How does a binder hold a surface that is part charged and part oily? The target, a bacterial four-helix bundle protein, sets arginine and lysine beside leucine, isoleucine and phenylalanine, so a nanobody must cover hydrophobic groups without stranding charges. All complexes here are computer models, and every binding outcome is a prediction drawn from them.

Target: MNKEELKARTKKYALRVIKLVEALPKTTTGRTIGNQLIRSGTSIGANYRAALRARSKLEFIAKLGIVVEEADESAFWLEIIITTSEGQSEKVF

Starting nanobody: QVQLVESGGGLVQVGGSLRLSCVVSGSVNIVVGIGWYRQAPGKRREMVADISSKGRLNYAGSVKGRFTISRDNAKKTSYLQMNNVKPEDTGVYYCRLESVFDYWGQGTQVTVSS

Modelled complex:
């Protein structure tokens, strides 16, 4: 996977996260998890683009570490959403 | 697990009508939207119509005014009403459920004959 492909995929992921957050219930839990997910999910692509502008290999590796952290955090919030939705009736179509 | 089953495809004459159905089974956590895509031989799969969880409708320009997407939440079914069909509408039609994951059906063939 090259730089342009990963830039495009991280942007697509961020846009998907925005759509998902807009579909969450308008509850305290939905808003709280939604805020965390939108921040972390959109930060992946933003930090990757920053990593591509690094002026040294060491700086690149450090900034890529931030990308990994944000990806892991967004995955955690997605897992929480999936888990809290487990067992819900099939009312939503 | 989530499954999508399309039906209603077949042979239809130019200018005719056909109604496609997509039945969703299984548990879906969050629904962002449901839509219809199509793929003609040798071409890329393209969006035909979709409807968001909040009811917003989107149509490809080539089908606007001829096709209508709708849903029946009680039956967990999405419909694509195809009117005034043209030869270029020929292809395999796929149902897509947009959620945390994308879910796709296996497709139903629509063939428009003159």
């Amino acid at each position: 996977m090259n730089k342009e492909e990963l830039k495009a995929r991280t942007k697509k992921y961020a846009l998907r996260v925005i759509k998902l957050v807009e579909a969450l219930p308008k509850t305290t839990t939905g808003r709280t998890i939604g805020n965390q997910l939108i921040r972390s999910g959109t930060s992946i692509g933003a930090n990757y683009r920053a990593a591509l502008r690094a002026r040294s290999k060491l700086e690149f590796i450090a900034k890529l570490g931030i990308v990994v952290e944000e990806a892991d955090e967004s995955a955690f919030w997605l897992e929480i959403i999936i888990t809290t939705s487990e067992g819900q009736s099939e009312k939503v179509f | 697990q989530v499954q999508l089953v399309e039906s209603g495809g077949g042979l239809v004459q130019v200018g005719g009508s056909l109604r496609l159905s997509c039945v969703v089974s299984g548990s879906v956590n969050i629904v962002v939207g449901i839509g219809w895509y199509r793929q003609a031989p040798g071409k890329r799969r393209e969006m035909v119509a979709d409807i968001s969880s909040k009811g917003r409708l989107n149509y490809a320009g080539s089908v606007k005014g001829r096709f209508t997407i709708s849903r029946d939440n009680a039956k967990k079914t999405s419909y694509l009403q195809m009117n005034n069909v043209k030869p270029e509408d020929t292809g395999v039609y796929y149902c897509r459920l947009e959620s945390v994951f994308d879910y796709w059906g296996q497709g139903t063939q629509v063939t428009v004959s003159s």

Numbering runs sequentially along each chain rather than following an antibody scheme. Substitutions are always in the binder, whose binding loops are CDR1, CDR2 and CDR3.

## Step 1

CDR1's N29 rests on target S85, while CDR2's R56 and N58 make no lasting contact. What do N29G, R56K and N58T do to binding?

Nothing notable is predicted, so the starting design stays. G29 only grazes S85 and the other two remain unengaged, suggesting that the asparagine's packing is dispensable.

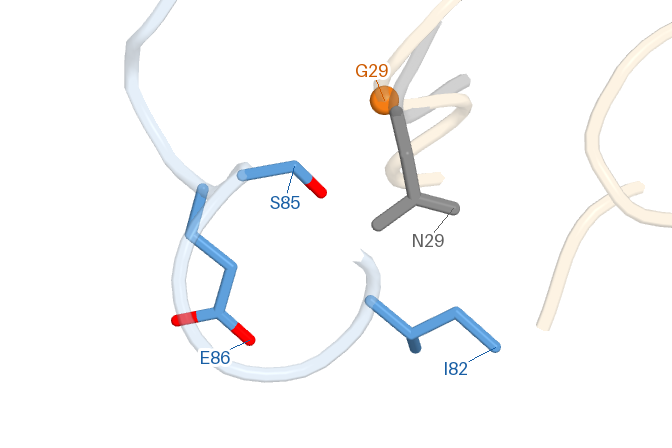
N29G near target I82, S85 and E86, with the old side chain gray, the new orange and target residues blue. Only one of the repeated predictions is pictured each time, with dashes for its possible hydrogen bonds; some don't hold up in repeat predictions, and the text doesn't count them.

## Step 2

Besides N29 on target S85, CDR2's K54 lies near the like-charged target K26, and CDR3's D102 forms a salt bridge with target R16. Would N29G, K54R and D102Y compromise the hold?

Unlikely; the predicted hold tightens, and all three carry forward. G29 makes only light contact and R54 still neighbors K26, while Y102 hydrogen-bonds to R16 and lies against it. An aromatic ring suits arginine's flat charged group, which may explain the gain.

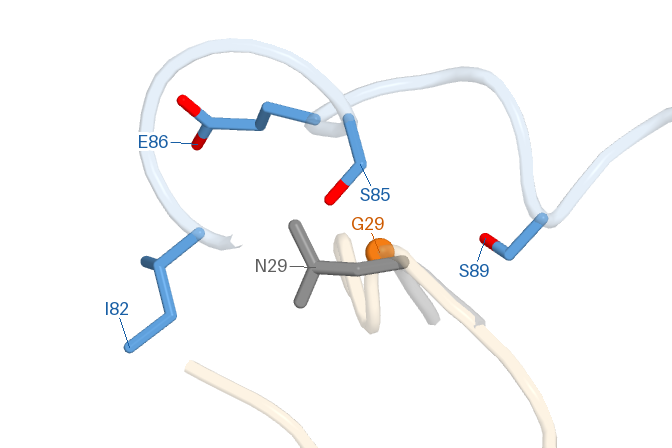
N29G near target I82, S85, E86 and S89.

## Step 3

In CDR1, S27 brushes target E86 and G87, and G29 brushes target S85, Q88 and S89. Which binds more tightly, the S27N and G29T variant or the best design so far?

The best design so far, in the model. N27 hydrogen-bonds to S89 and T29 presses on S85 and E86, so lost contacts are not the explanation. Branched threonine may restrict a loop that glycine leaves flexible.

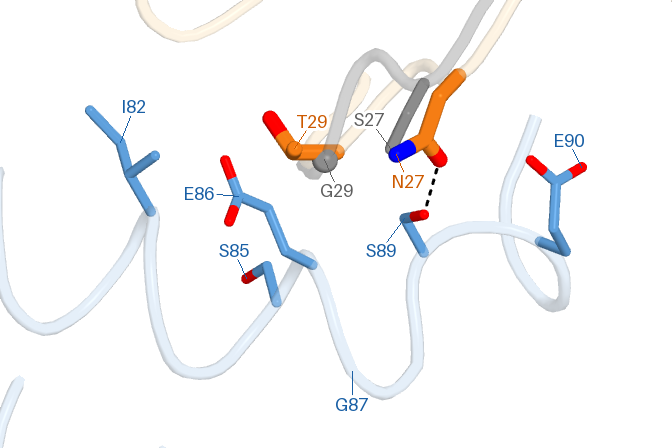
G29T and S27N near target S85, E86, G87 and S89.

## Step 4

CDR1's V28 rests on target S89 and its I30 on target L20, A23, L24 and S85; CDR3's S99 skims target R16. True or false: V28T, I30L and S99T would outperform the best design so far?

True, by prediction, and all three are kept. T28 hydrogen-bonds to S89, T99 makes a backbone hydrogen bond with R16, and L30 makes one with S85 while covering A23, L24 and I81. Binder R56 also pairs with target E22. Better polar pairing around the hydrophobic patch may be responsible.

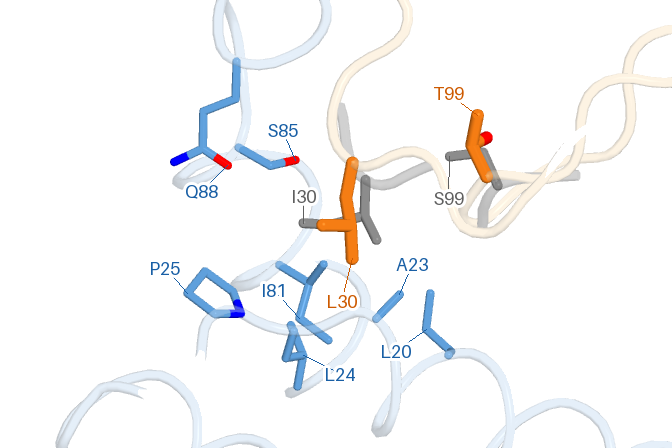
I30L and S99T, with target L20, A23, L24, I81 and S85.

## Step 5

CDR1's I34 leans on target F93, and CDR3's F101 on target I82. Where do I34T and F101D land relative to the best design so far?

Far below it in predicted binding. T34 still meets F93, but D101 leaves I82 and scarcely reaches target R16, and binder V100 loses target L20. Both substitutions put polar groups where oily surfaces met, which is probably costly.

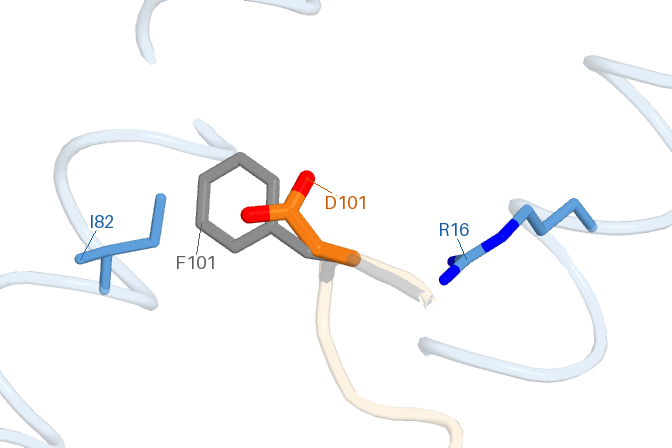
F101D with target R16 and I82.

## Step 6

Neither S52 nor N58 in CDR2 keeps contact with the target. Do S52T and N58T strengthen the hold?

Yes, predicted binding strengthens, and both carry forward. T52 just reaches target K19, and T58 remains free. Nearby, binder D50 gains a salt bridge to K19 and binder R54 settles against target K26, so the benefit may come indirectly through CDR2's positioning.

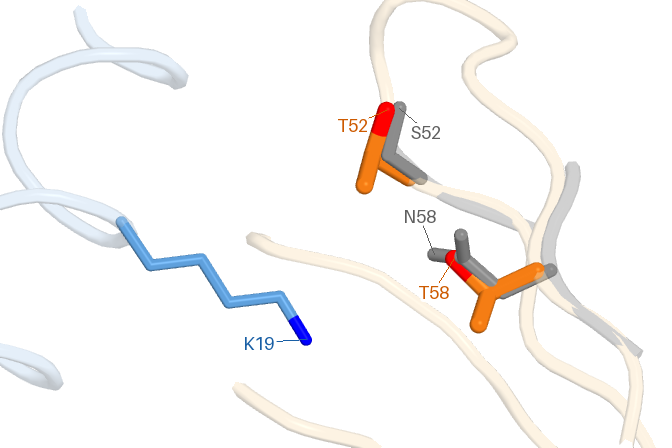
S52T and N58T with target K19.

## Step 7

Binder R54 hydrogen-bonds to the backbone of target E22 and lies on target K26. CDR3's V100 covers target L20 and I82 and makes a backbone hydrogen bond with target R16, against which binder Y102 rests. What do R54K, V100I and Y102D do?

They weaken predicted binding sharply. K54 touches target A23 instead, I100 trades I82 for target L78, and binder F101 also loses I82. D102 regains its salt bridge with R16, which apparently cannot make up for the lost packing and hydrogen bonding.

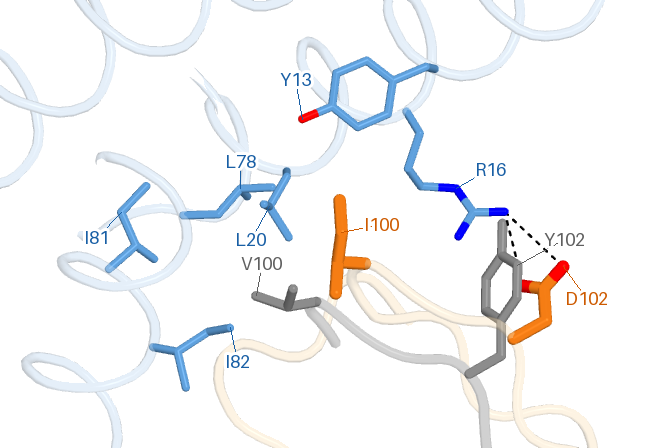
V100I and Y102D among target R16, L20, L78 and I82.

## Step 8

Binder G29 skims target S85, Q88 and S89; binder L30 covers target A23, L24 and I81 and makes a backbone hydrogen bond with S85. Would G29H and L30V compromise the hold?

Yes, severely, the model predicts. H29 presses on target I82 and S85, and V30 adds target L20 to leucine's contacts. However, binder D50 loses target K19 and binder R54 lifts off target K26, suggesting that the altered CDR1 shifts the whole fit.

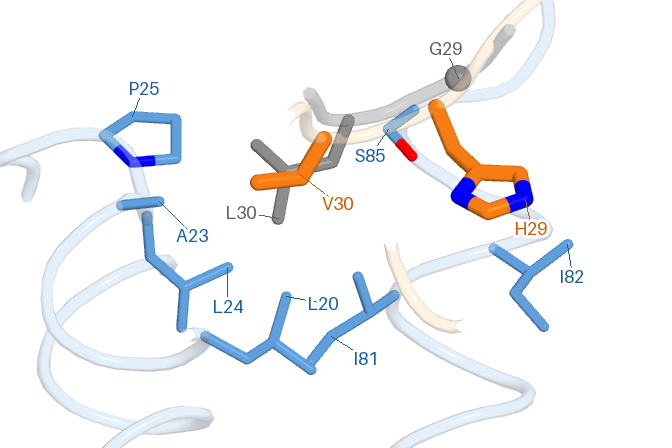
L30V and G29H near target L20, L24, I82 and S85.

## Step 9

Binder I34 sits against target F93, and CDR2's D50 pairs with target K19. Which binds more tightly, the I34T and D50S variant or the best design so far?

The best design so far, by a wide predicted margin. The variant has no reliable modeled placement, so its contacts are unknown. Removing a counter-charge and a hydrophobic partner together plausibly undermines it.

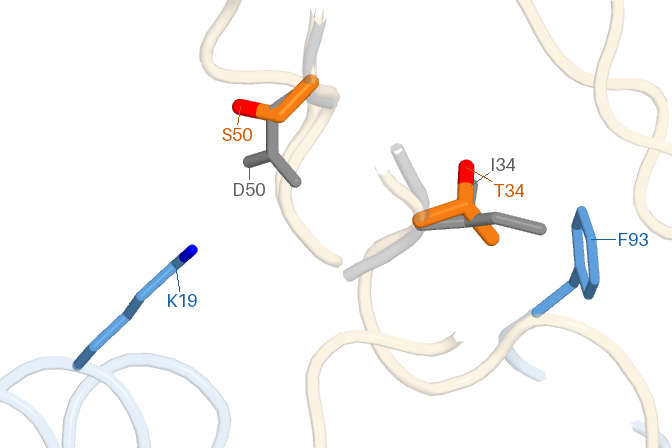
D50S and I34T, overlaid on the earlier design's pose, with target K19 and F93.

## Step 10

In CDR1, S27 grazes target G87 and G33 has no lasting partner. True or false: S27N and G33A would outperform the best design so far?

True in the prediction, and both are adopted. N27 hydrogen-bonds to the backbone of G87, and A33 just touches target K19. The longer amide may help, or alanine may steady the loop. S27N also features in step 3's loss, so its companions seem to matter.

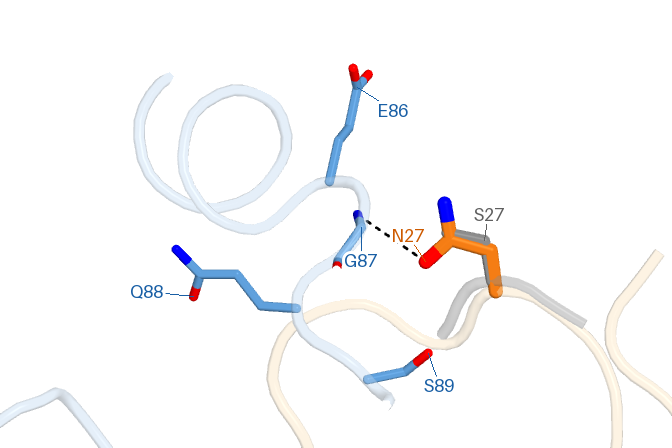
S27N beside target E86, G87, Q88 and S89.

## Step 11

Binder T28 rests on target S89, and CDR1's V32 nestles among target K19, L20 and A23. Where do T28L and V32L land relative to the best design so far?

Far below, as computed, with no dependable binding arrangement. Leucine may be too long for valine's niche, or a poor neighbor for polar S89.

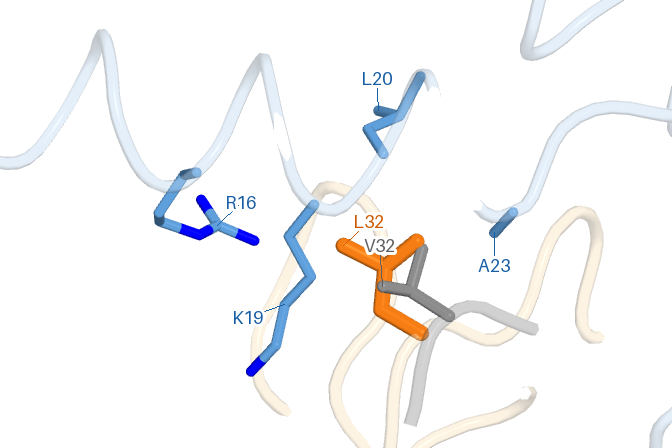
V32L among target R16, K19, L20 and A23.

## Step 12

Binder G29 brushes target S85 and S89. Binder V100 covers target L20, L78 and I82, and both its backbone and binder Y102 engage target R16. Do G29F, V100I and Y102D strengthen the hold?

No, predicted binding is much weaker, and the model cannot place the variant with confidence. The CDR3 pair recurs from step 7, casting suspicion on it, though bulky F29 could also crowd the interface.

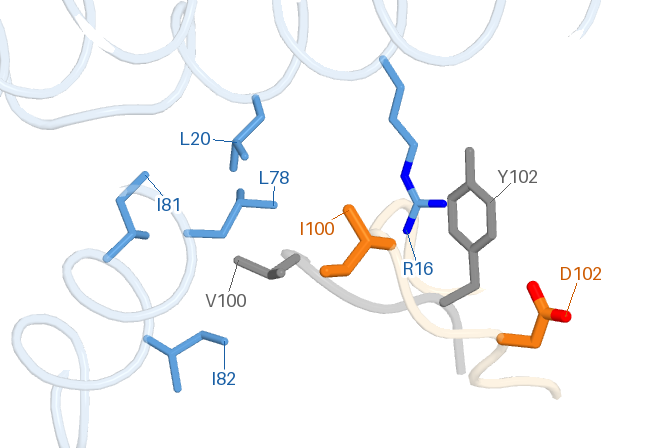
V100I and Y102D, overlaid on the earlier design's pose, with target R16, L20, L78 and I82.

## Step 13

Binder L30 covers target A23 and L24 and makes a backbone hydrogen bond with target S85; binder A33 grazes target K19. What do L30H and A33D do?

Predicted binding falls steeply, and no trustworthy pose emerges. Histidine may be too polar for the oily patch, and aspartate may lack room despite the nearby positive charge.

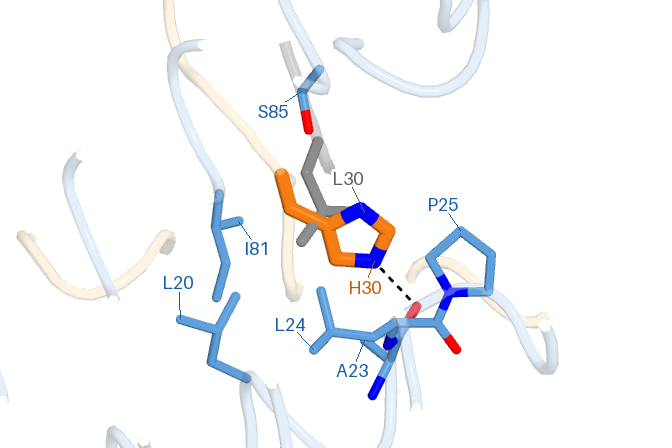
L30H among target L20, A23, L24 and I81.

## Step 14

CDR1's G26 skims target S89, and CDR2's S53 skims target A23, V92 and F93. Would G26M and S53D compromise the hold?

Yes, a large loss is predicted. M26 finds no lasting partner, D53 presses against A23 and V92, and binder L30 loses target L24. Placing a carboxylate among nonpolar groups probably costs it water without supplying a counter-charge.

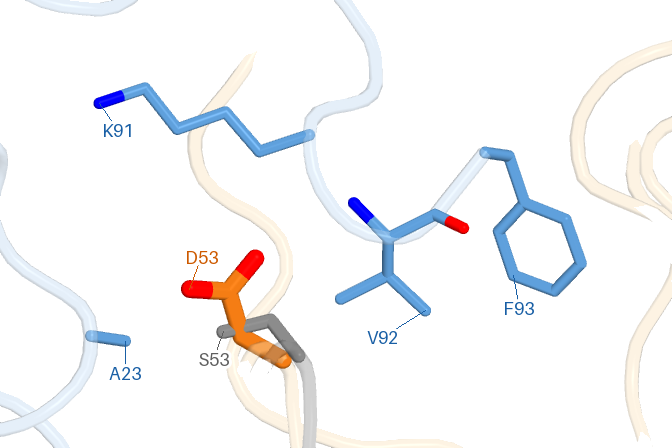
S53D near target A23, V92 and F93.

## Step 15

Binder N27 hydrogen-bonds to the backbone of target G87; binder R54 does so to target E22 and L24 while lying on target K26. Which binds more tightly, the N27S and R54K variant or the best design so far?

Neither; the predictions look equivalent, and the variant is not adopted. S27 and K54 keep only glancing contacts, so those hydrogen bonds seem to contribute little. By inference, the changes at 27 and 54 matter less than their companions in steps 2, 7 and 10.

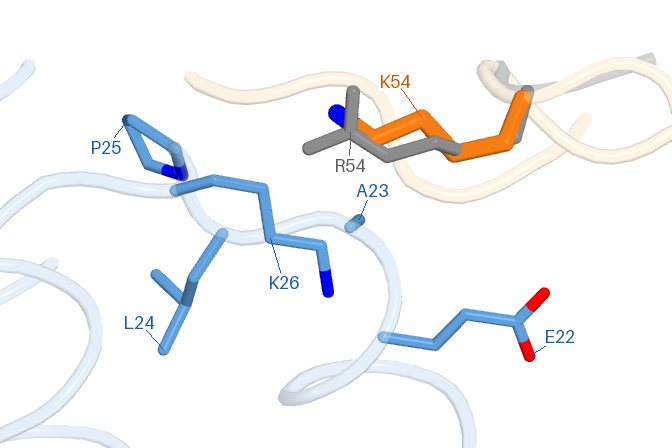
R54K near target E22, A23, L24 and K26.

## Step 16

Binder V32 fits against target K19, L20 and A23, and binder V100 against target L20, L78 and I82, with a backbone hydrogen bond to target R16. True or false: V32W and V100M would outperform the best design so far?

False; the variant is predicted to do far worse and has no credible placement. Both valines meet L20, and larger side chains probably overfill that space.

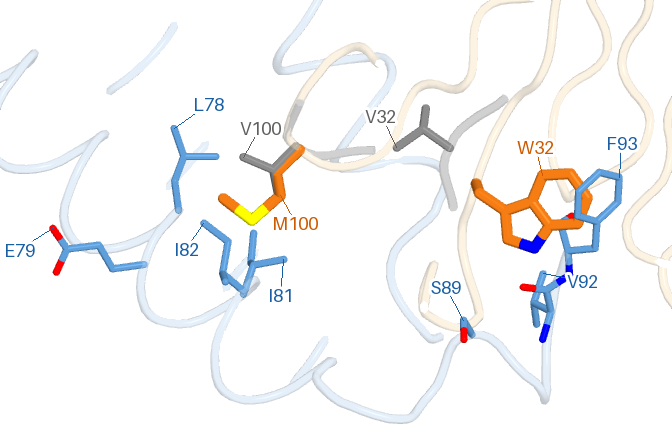
V100M and V32W, overlaid on the earlier design's pose, with target L78, I81, I82 and F93.

## Step 17

Binder I34 touches target F93, and binder D50 forms a salt bridge with target K19. Where do I34L and D50Y land relative to the best design so far?

Far below it in the model. L34 retains F93, but Y50 only brushes K19, and binder V100 loses target L78. As in step 9, the missing negative charge is a likely cause, although position 34 changes in both.

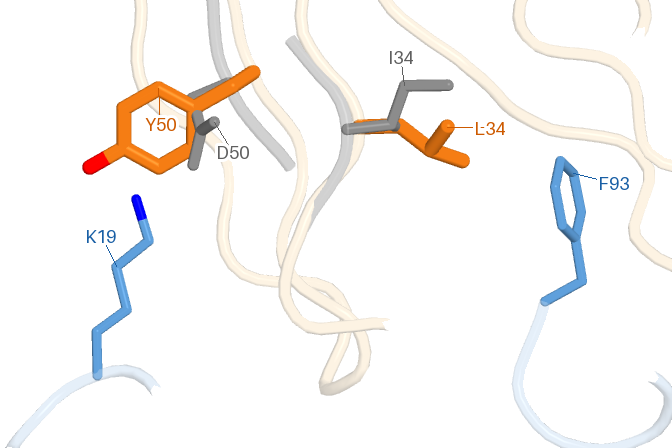
I34L and D50Y with target K19 and F93.

## Step 18

Binder L30 covers target A23 and L24, and CDR3's R96 sits near the like-charged target K19. Do L30M and R96K strengthen the hold?

No, predicted binding stays roughly level, and neither is kept. M30 preserves leucine's contacts, including the backbone hydrogen bond with target S85, and adds target L20; K96 has no steady partner. Flexible, hydrophobic methionine appears to be a fair stand-in.

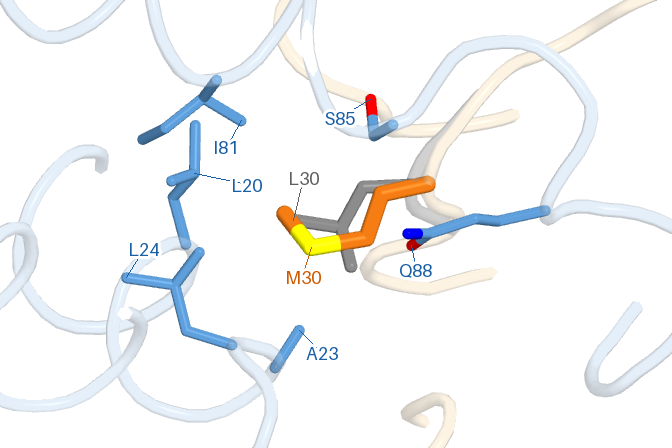
L30M among target L20, A23, L24 and I81.

## What does this target want?

The overall best comes from step 10 and is predicted to bind far better than the start, through a confidently modeled interface. It carries S27N, V28T, N29G, I30L, G33A, S52T, K54R, N58T, S99T and D102Y.

Final nanobody: QVQLVESGGGLVQVGGSLRLSCVVSGNTGLVVAIGWYRQAPGKRREMVADITSRGRLTYAGSVKGRFTISRDNAKKTSYLQMNNVKPEDTGVYYCRLETVFYYWGQGTQVTVSS

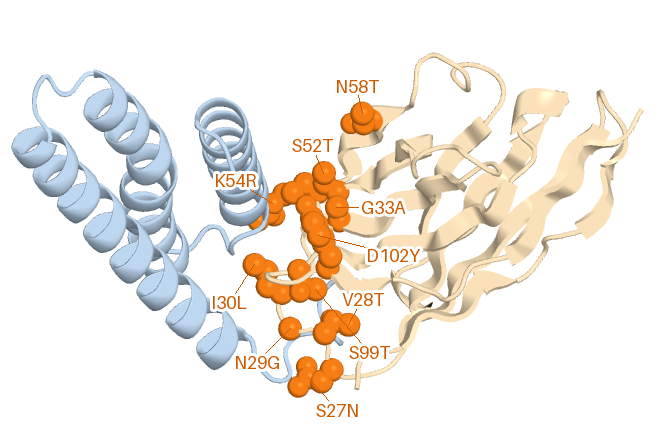
The final complex, with the target pale blue, the binder pale orange and side chains that differ from the start as orange spheres.

The predictions favor closely fitted hydrophobic side chains: leucine or methionine at binder 30 against target A23 and L24, valines at 32 and 100 around target L20, and phenylalanine at 101 on target I82. Binder V24, V31 and I34, with framework R71, N73 and K76, surround target F93.

For the charged residues, they favor binder D50 and E98 pairing with target K19, binder R56 with target E22, and tyrosine at 102 against target R16. Small residues suit binder 29, 33 and 53, while 27 and 54 appear more forgiving.

Because substitutions always come in groups, individual credit remains an inference. Still, the predictions argue against enlarging the valines at 32 and 100, adding bulk at 29, removing the charge at 50, or placing polar groups against the target's hydrophobic surfaces.